# Design review: an antibody Fv against 3-isopropylmalate dehydratase

Target, 3-isopropylmalate dehydratase from Flavobacteriaceae (possibly a single domain): MIQIKDKNGENVEVANLTQAIEQADYFRNFAHSDKLFEKFDRKRQAYWQDMYEKLVAISNLDVEQTKK

Starting Fv: VH: EVQLQQSGVELVRAGSSVKMSCKASGYTYTGYTMNWVKQRPGQGLEWIGYNFGGNVLITYNEKFKGKTTLTVDKSSNTAYMQLRSLTSEDSAVYFCARSPDWRMILVLAYWGQGTTLTVSS VL: DIQMTQIPSSLSASLGDRVSISCRASQDLYYGLNWYQQKPDGTIKLLIYFSSKLASGVPSRFSGSGSGTDYSLTISNLEQEDIATYFCQQGDQSPLTFGGGTKLEIK

Predicted starting complex, target first:
Amino acid sequence: MIQIKDKNGENVEVANLTQAIEQADYFRNFAHSDKLFEKFDRKRQAYWQDMYEKLVAISNLDVEQTKK
Amino acid sequence: EVQLQQSGVELVRAGSSVKMSCKASGYTYTGYTMNWVKQRPGQGLEWIGYNFGGNVLITYNEKFKGKTTLTVDKSSNTAYMQLRSLTSEDSAVYFCARSPDWRMILVLAYWGQGTTLTVSS
Amino acid sequence: DIQMTQIPSSLSASLGDRVSISCRASQDLYYGLNWYQQKPDGTIKLLIYFSSKLASGVPSRFSGSGSGTDYSLTISNLEQEDIATYFCQQGDQSPLTFGGGTKLEIK
């Protein structure tokens, strides 16, 4: 069972690591924004960027362990 | 229009478990949160947790961690909430509620009609 | 946890009146505040999101305002269908938290 702490300090259960990385990658790169939502969109992108980095770090540890 | 249809009234004995359903029409779960909210009689609303992306990321209110399990069956577009070790304090109406999109995952745009749970001793 | 204080807990007004419901957060909200309506039959719908944005299909007599810790919902020209309980909700952090509700009655 994988749990991480998100950018807001909340514990999040990672039920599917591959899909979590995939979705975090999509949302951190989503450049679409309405000027009315610009501040919100920036904060959401930062949230998903942080999530992406944490999830990838977990994935890289798995790859290194299987290289042996 | 998104519609959430919840399972019917539940009458259960204390100490048992119950699993409620929330079927969504016309939408996938990618990028959305499916939230669950508790309302005891004469009381306000209490957030239980959400399932993001269809069993991708799951967040629980610490008060309900260990009491609840949130799952999604993507093939049937149905979200589930299981409550275990039921007591009379679990008697309430339970709502499912979905976010409108990936940017607003903490906005509850669509609500089911509620499932009434009564726990008897 | 962010605590939401909603005032008043109940409200009685006449058809055509203008009423306001206030909601205070225990800390500044970055994403603002959401408002929900619960009809007497128990059904719930979103009215306002991001403090002031009307949800789809919501009449323009509903409006929201506020920033920081202080927010309000205003209902202009009250109609019979507005008999409901109203809740505010912060979406800044988990756990999501709601105000205690305001029960609106029309005399």
């Amino acid at each position: 069972m994988i749990q991480i702490k998100d950018k807001n300090g909340e514990n999040v259960e990672v039920a599917n690591l591959t899909q979590a990385i995939e979705q975090a990658d999509y949302f951190r790169n989503f450049a679409h924004s309405d000027k009315l939502f610009e501040k919100f969109d920036r904060k959401r992108q930062a949230y998903w960027q942080d999530m992406y980095e944490k999830l990838v770090a977990i994935s890289n540890l798995d790859v290194e362990q299987t290289k042996k | 229009e998104v519609q959430l249809q919840q399972s019917g009234v539940e009458l259960v004995r204390a100490g048992s478990s119950v699993k409620m359903s929330c079927k969504a029409s016309g939408y996938t779960y990618t990028g959305y949160t499916m939230n669950w909210v508790k309302q005891r009689p004469g009381q306000g609303l209490e957030w239980i947790g959400y399932n993001f992306g269809g069993n991708v990321l799951i967040t629980y209110n610490e008060k309900f961690k260990g009491k609840t399990t949130l799952t999604v069956d993507k093939s049937s577009n149905t979200a589930y909430m299981q409550l275990r070790s039921l007591t009379s304090e679990d008697s309430a109406v339970y709502f499912c509620a979905r976010s409108p999109d990936w940017r607003m995952i903490l906005v509850l745009a669509y609500w089911g009609q509620g499932t009434t749970l009564t726990v008897s001793s | 946890d962010i605590q939401m204080t909603q005032i008043p807990s109940s409200l009685s007004a006449s058809l055509g009146d203008r009423v306001s419901i206030s909601c205070r957060a225990s800390q500044d909200l970055y994403y603002g505040l959401n408002w929900y309506q619960q009809k007497p039959d128990g059904t719930i719908k979103l009215l306002i999101y991001f403090s002031s944005k009307l949800a789809s299909g919501v009449p323009s007599r509903f409006s929201g305002s506020g920033s920081g810790t202080d927010y309000s919902l205003t209902i202009s020209n009250l109609e019979q269908e507005d008999i409901a309980t109203y809740f505010c909700q912060q979406g800044d952090q988990s756990p999501l938290t709601f105000g205690g509700g305001t029960k609106l009655e029309i005399k």

The site combined a target strand around E13 with helices bearing the aromatic residues F27, F37, F40 and W48. In the starting design, CDR-H2 paired its backbone with the strand and set its side chains between strand and helices. CDR-H3 reached target F27, F30, H32 and F40, while CDR-L1 and CDR-L2 lay against target F37, K39, F40 and K43.

Binder residues are marked VH or VL, and numbering is sequential along each chain. All structures and effects on binding were computed, and none was measured. Each round was compared with its parent, the best design up to that point.

## The CDR-H3 tip and CDR-H2

In round 1, VH W102F left predicted binding about the same. Phenylalanine rested against target F27 and F30 as tryptophan had, and VL Y30 picked up a hydrogen bond to the backbone of target K39. The smaller ring apparently sufficed at this CDR-H3 position, but the starting design remained the parent.

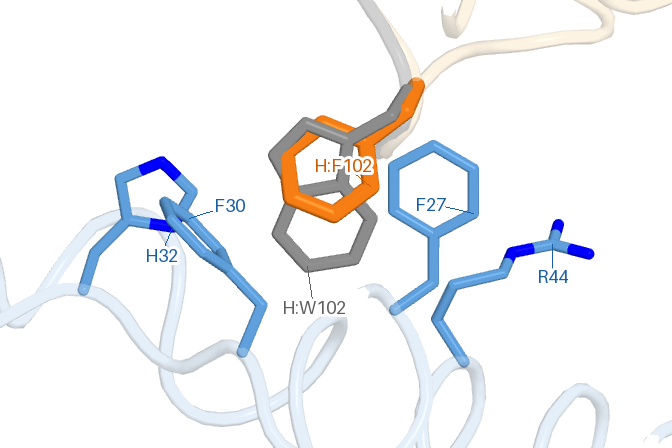
VH W102F near target F27, F30, H32 and R44, with the old side chain gray, the new one orange and target residues blue. Here and below, any dashes link polar atoms that lie close in one sampled model; the text goes by what most predictions agree on, which may be fewer bonds.

Round 2, VH V56T/W102E, was predicted to weaken binding and was dropped. In the parent, VH V56 of CDR-H2 shared a backbone hydrogen bond with target A15 and lay against Q19, A20 and Q23. The variant could not be placed reliably, so its contacts were unknown. Either a hydroxyl in place of a valine methyl or a carboxylate facing target F27 and F30 could have been costly.

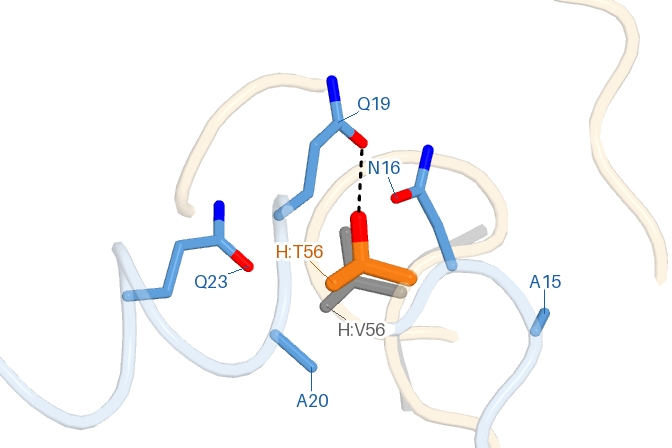
VH V56T with target A15, N16, Q19, A20 and Q23.

VH V56N/L57F, in round 3, brought a large predicted loss and was discarded. VH L57 had occupied a hydrophobic patch formed by target V12, V14, A20 and W48. Again no dependable structure emerged. Phenylalanine may have been too bulky for that patch, or asparagine too polar for the neighboring position.

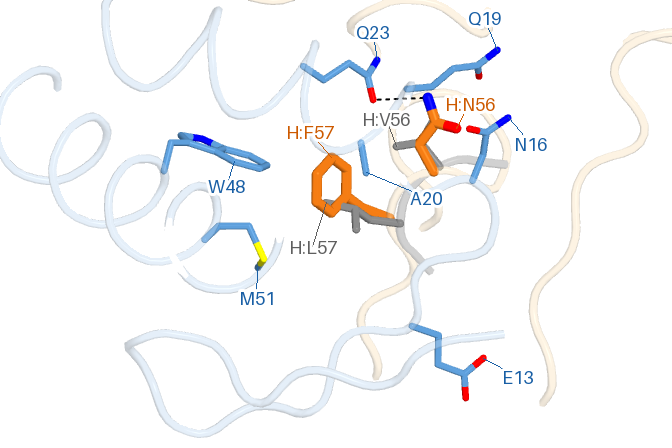
VH V56N/L57F among target E13, Q19, A20, Q23, W48 and M51.

Round 4 combined VH V56F with VL F50L, and predicted binding was much weaker. In the parent, VL F50 of CDR-L2 had met target F37 and F40. With the variant's binding geometry uncertain, crowding at VH 56 and loss of aromatic packing at VL 50 were only possible explanations. Neither substitution was kept.

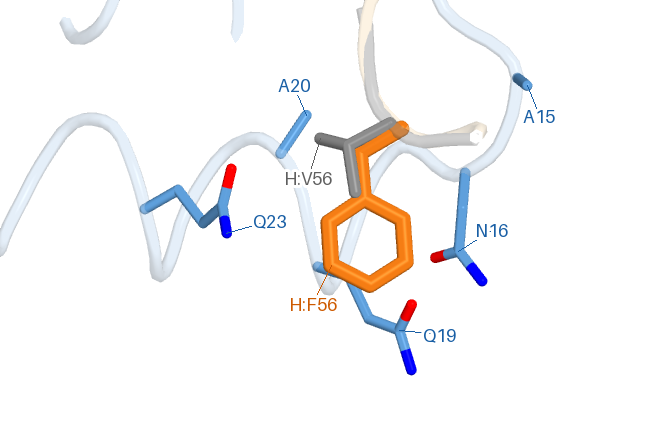
VH V56F beside target A15, N16, Q19, A20 and Q23.

## The K43–R44 helix and the strand edge

Round 5 combined VH I105D with VL Q93E, and predicted binding was much stronger. VH I105 in CDR-H3 had only grazed target R44 and W48, whereas aspartate formed a salt bridge with R44. VL Q93 in CDR-L3 had lacked a steady partner, whereas glutamate lay along target K43 and formed a salt bridge with it.

Along the strand, VH T59 gained packing on target V12, VH Y60 a backbone hydrogen bond with target N11, and VH E62 a salt bridge with target K5. VH K74 lost its hydrogen bond to target Q19, and VL Y31 its contact with target K43. Matching adjacent positive charges with acids plausibly drove the gain, although neither substitution was tested alone. This design became the parent.

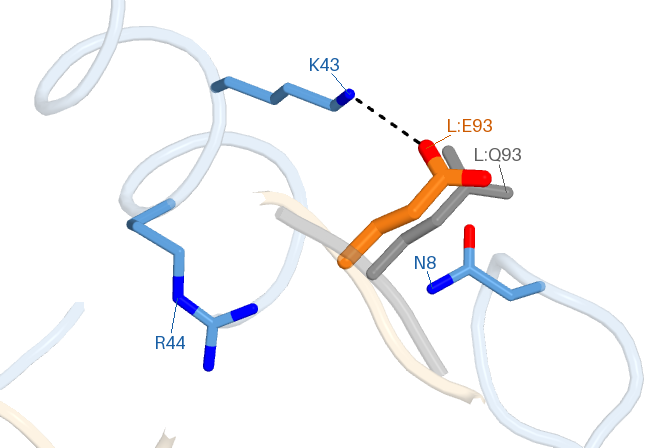
VL Q93E with target N8, K43 and R44, the old binder laid onto the new pose.

In round 6, VH L57G/T59V was computed to be highly unfavorable and was not retained. Glycine gave up the leucine's hold on target V12, V14, A20 and W48 and merely brushed E13. Valine made only glancing contacts where VH T59 had packed on target V12. VH F52 also came away from target F27, and VL E93 stopped packing on target K43. Emptying the hydrophobic patch seemed the likelier cause, but the valine may have contributed.

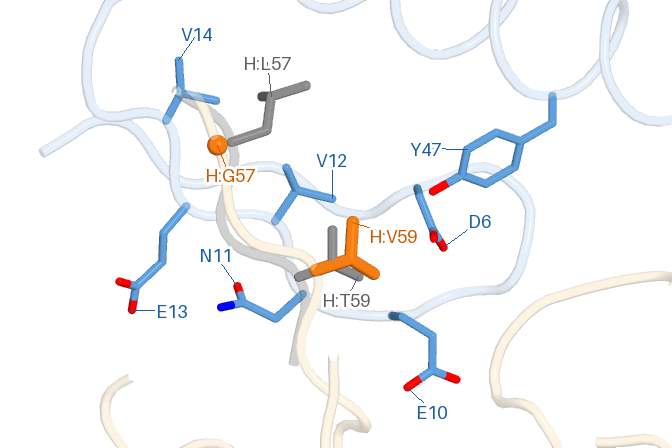
VH L57G/T59V with target E10, N11, V12, E13, V14 and Y47.

VH L106F with VL Y30I gave a predicted loss in round 7, leaving the parent unchanged. In CDR-H3, VH 106 moved its contact from target R44 to F40. In CDR-L1, isoleucine kept the tyrosine's contacts with target K39 and K43 but missed F40. The strand contacts of VH T59, Y60 and E62 disappeared, which may have outweighed new contacts with target Q19, L36 and K43. The effects of the two substitutions could not be separated.

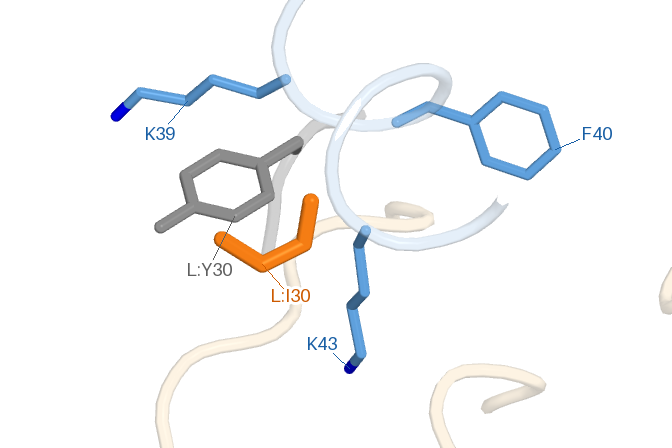
VL Y30I against target K39, F40 and K43.

VL D92L gave a predicted gain in round 8 and was carried forward. This CDR-L3 aspartate had touched target F40 and formed a salt bridge with K43. Leucine packed against both, and its backbone hydrogen-bonded to target R44. VL E93 shifted its packing from target K43 to N8, and VH L57 lost contact with target V12. A phenyl ring and the aliphatic stem of a lysine offer a largely nonpolar surface, so covering them was probably worth more than this salt bridge.

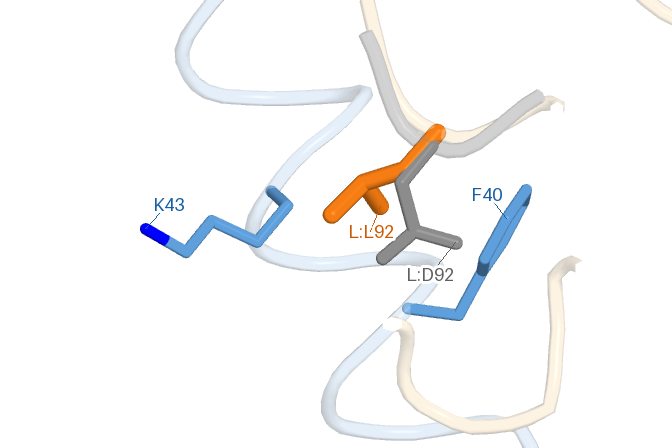
VL D92L against target F40 and K43.

## CDR-L1 and the flanks of the heavy-chain loops

Round 9, VL Y31W, was computed to be neutral and was not adopted. Tyrosine had contacted target L36 and F37, while tryptophan reached only L36, which VL F50 now touched as well. The larger ring seemed to redistribute packing without improving it.

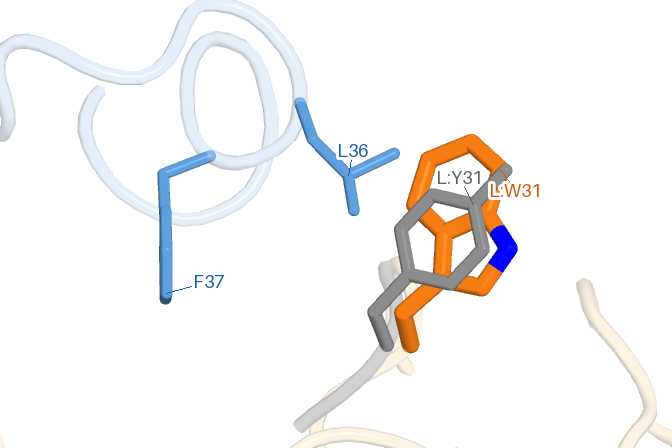
VL Y31W next to target L36 and F37.

With VH N55Q/L106N in round 10, predicted binding hardly moved, and the parent stood. At VH 55 in CDR-H2, either amide only skimmed target A15 and N16. At VH 106, asparagine reduced the leucine's packing on target R44 to a faint contact, suggesting that this packing contributed little.

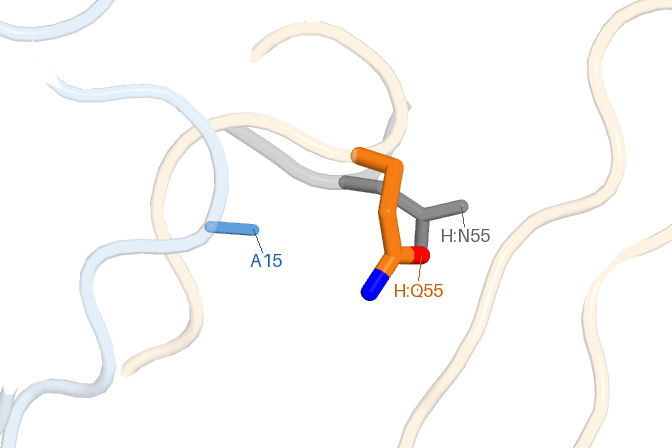
VH N55Q near target A15.

Round 11, VH Y50S/D105E, made no appreciable difference to predicted binding and was set aside. Serine lost the marginal contact between VH Y50 and target Y47. Glutamate preserved the salt bridge to target R44 and added a hydrogen bond to W48. Either acid therefore appeared workable at VH 105, although opposing effects of the two substitutions could have cancelled.

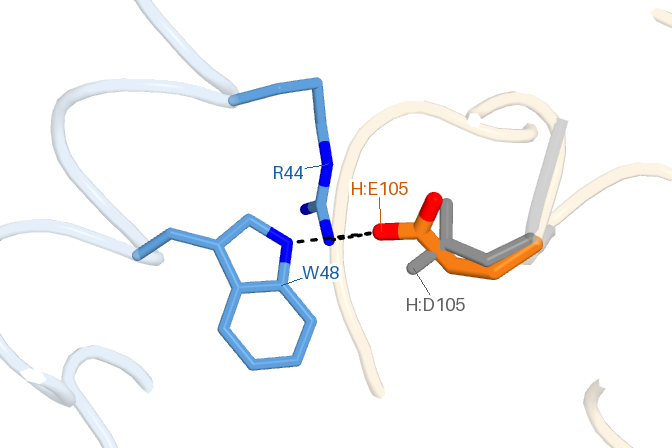
VH D105E with target R44 and W48.

In round 12, VH I58M/T59I was also predicted to be neutral and was not kept. Methionine retained the backbone hydrogen bond and packing with target E13, and isoleucine sat on target V12 as threonine had. VH Y60 gained contact with target E13, while VH F52 lost target W48 and VH L57 lost target V14 and W48. Strand pairing runs through the backbone, which may explain the tolerance for different side chains here.

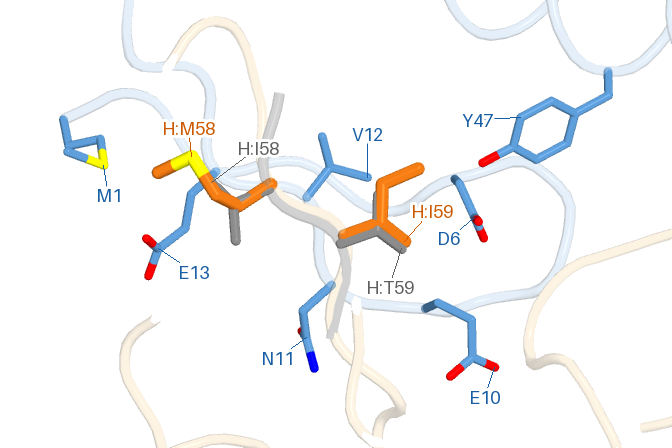
VH I58M/T59I alongside target E10, N11, V12, E13 and Y47.

## The aromatic surface and the N8 turn

VH W102Y, in round 13, left predicted binding level with the parent, which was retained. Tryptophan had by then been touching target Y26, F27 and F30. Tyrosine kept the first two and hydrogen-bonded to Y26, but lost F30. As in round 1, the choice of aromatic ring seemed to matter little.

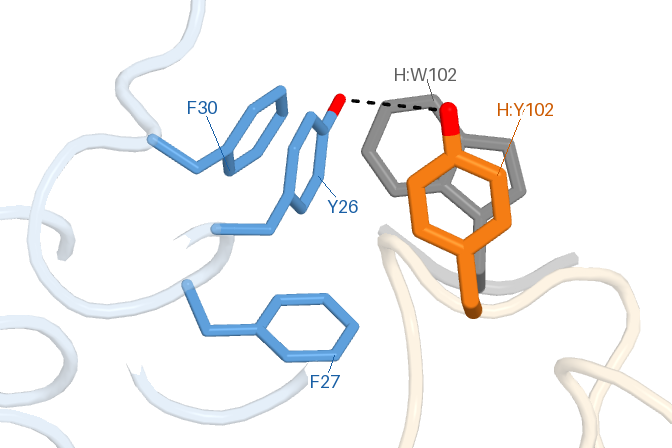
VH W102Y among target Y26, F27 and F30.

Round 14 introduced VH G53Y, with neither a predicted gain nor a loss. This CDR-H2 glycine had scarcely reached target Q23, and tyrosine packed against it. There was evidently room for a ring, but resting it on a polar side chain seemed to add little, and glycine stayed.

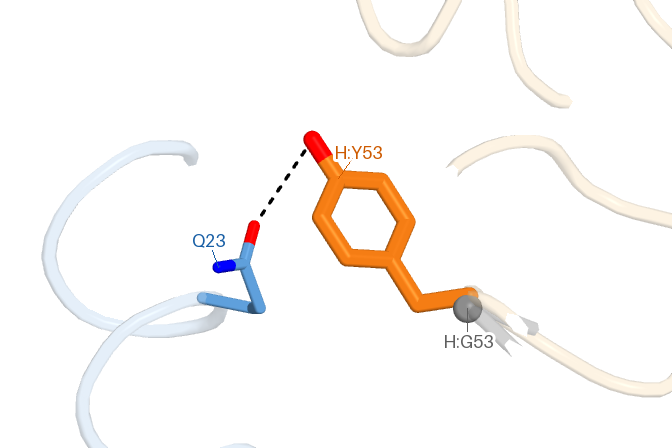
VH G53Y beside target Q23.

In round 15, VH L57D was predicted to weaken binding and was rejected. Leucine's packing on target V14, A20 and W48 gave way to a hydrogen bond from aspartate to target Q23. That bond probably could not repay the lost hydrophobic contact and the cost of bringing a charge near the patch. This single substitution supported the role for VH L57 that rounds 3 and 6 had suggested.

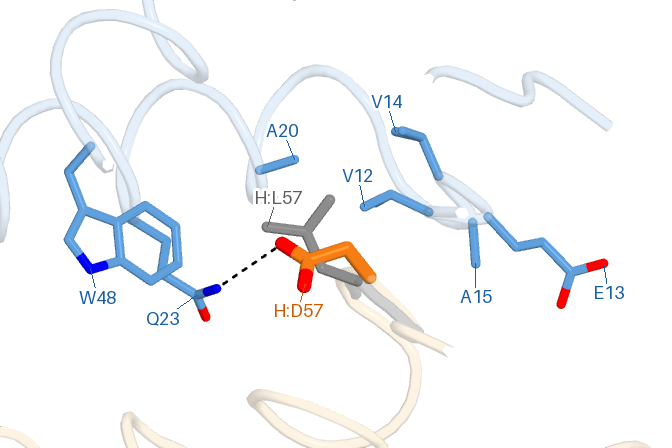
VH L57D with target V12, V14, A20, Q23 and W48.

In round 16, VH R103G with VL S94P was predicted to strengthen binding, and both substitutions were kept. VH R103 in CDR-H3 had leaned on target F30, whereas glycine only brushed F30 and H32. In CDR-L3, proline gave up the serine's side-chain hydrogen bonds to target D6 and N8, kept the backbone bond to N8 and packed on Y47.

Nearby, VH M104 gained contact with target F37 and F40, and VL F50 with target L36. VH W102 left target Y26 and F27, and VL Y31 left target F37. Glycine may have let CDR-H3 settle differently, and proline may have stiffened CDR-L3 while covering an aromatic ring, but neither could be credited alone.

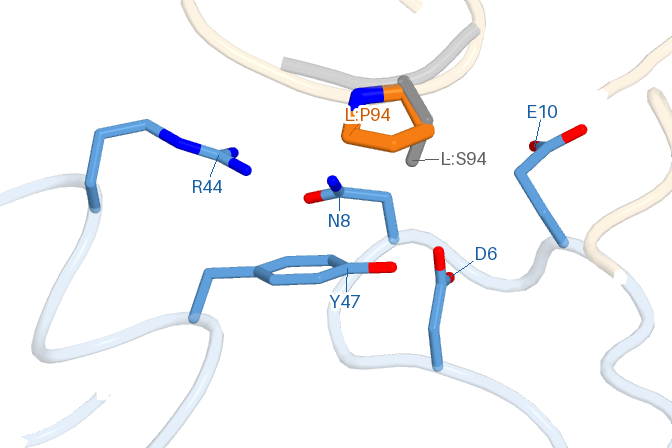
VL S94P with target D6, N8, E10, R44 and Y47.

## The whole interface

The best design came from round 16 and carried VH R103G/I105D and VL D92L/Q93E/S94P. Its predicted binding was much stronger than that of the starting Fv, and its interface was modelled with confidence.

Final Fv: VH: EVQLQQSGVELVRAGSSVKMSCKASGYTYTGYTMNWVKQRPGQGLEWIGYNFGGNVLITYNEKFKGKTTLTVDKSSNTAYMQLRSLTSEDSAVYFCARSPDWGMDLVLAYWGQGTTLTVSS VL: DIQMTQIPSSLSASLGDRVSISCRASQDLYYGLNWYQQKPDGTIKLLIYFSSKLASGVPSRFSGSGSGTDYSLTISNLEQEDIATYFCQQGLEPPLTFGGGTKLEIK

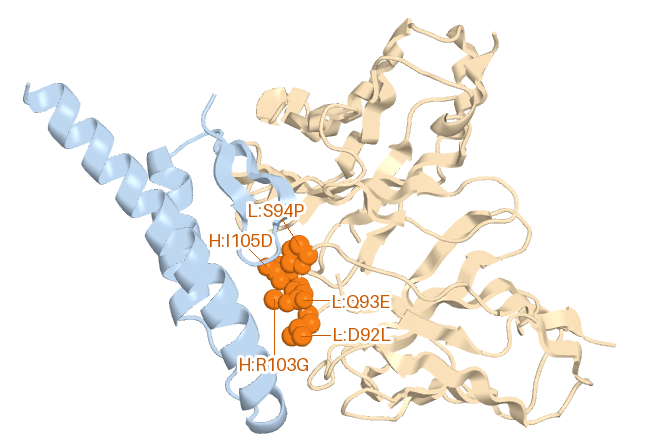
The final complex, with the target pale blue, the binder pale orange and side chains that differ from the start as orange spheres.

The predictions favored a binder that paired with the target strand through the backbone of VH V56, I58 and Y60, with hydrophobic side chains at VH F52, V56 and L57 against the adjoining helices. The clearest preference there was for leucine at VH 57, facing target V14, A20 and W48. Around target K43 and R44, they favored acids at VH 105 and VL 93, introduced as a pair, and leucine over aspartate at VL 92, next to target F40. Glycine at VH 103 and proline at VL 94 were likewise favored together. VL Y30, VL F50 and VH M104 supplied further packing over target F37 and F40.

The predictions argued against a charge at VH 57. From combined substitutions only, they also cautioned against glycine or phenylalanine there, replacing VH V56, an acid at VH 102, phenylalanine at VH 106, and removing the rings at VL 30 and VL 50. Exchanging aromatics at VH 102 or VL 31, or adding one at VH 53, offered no predicted benefit.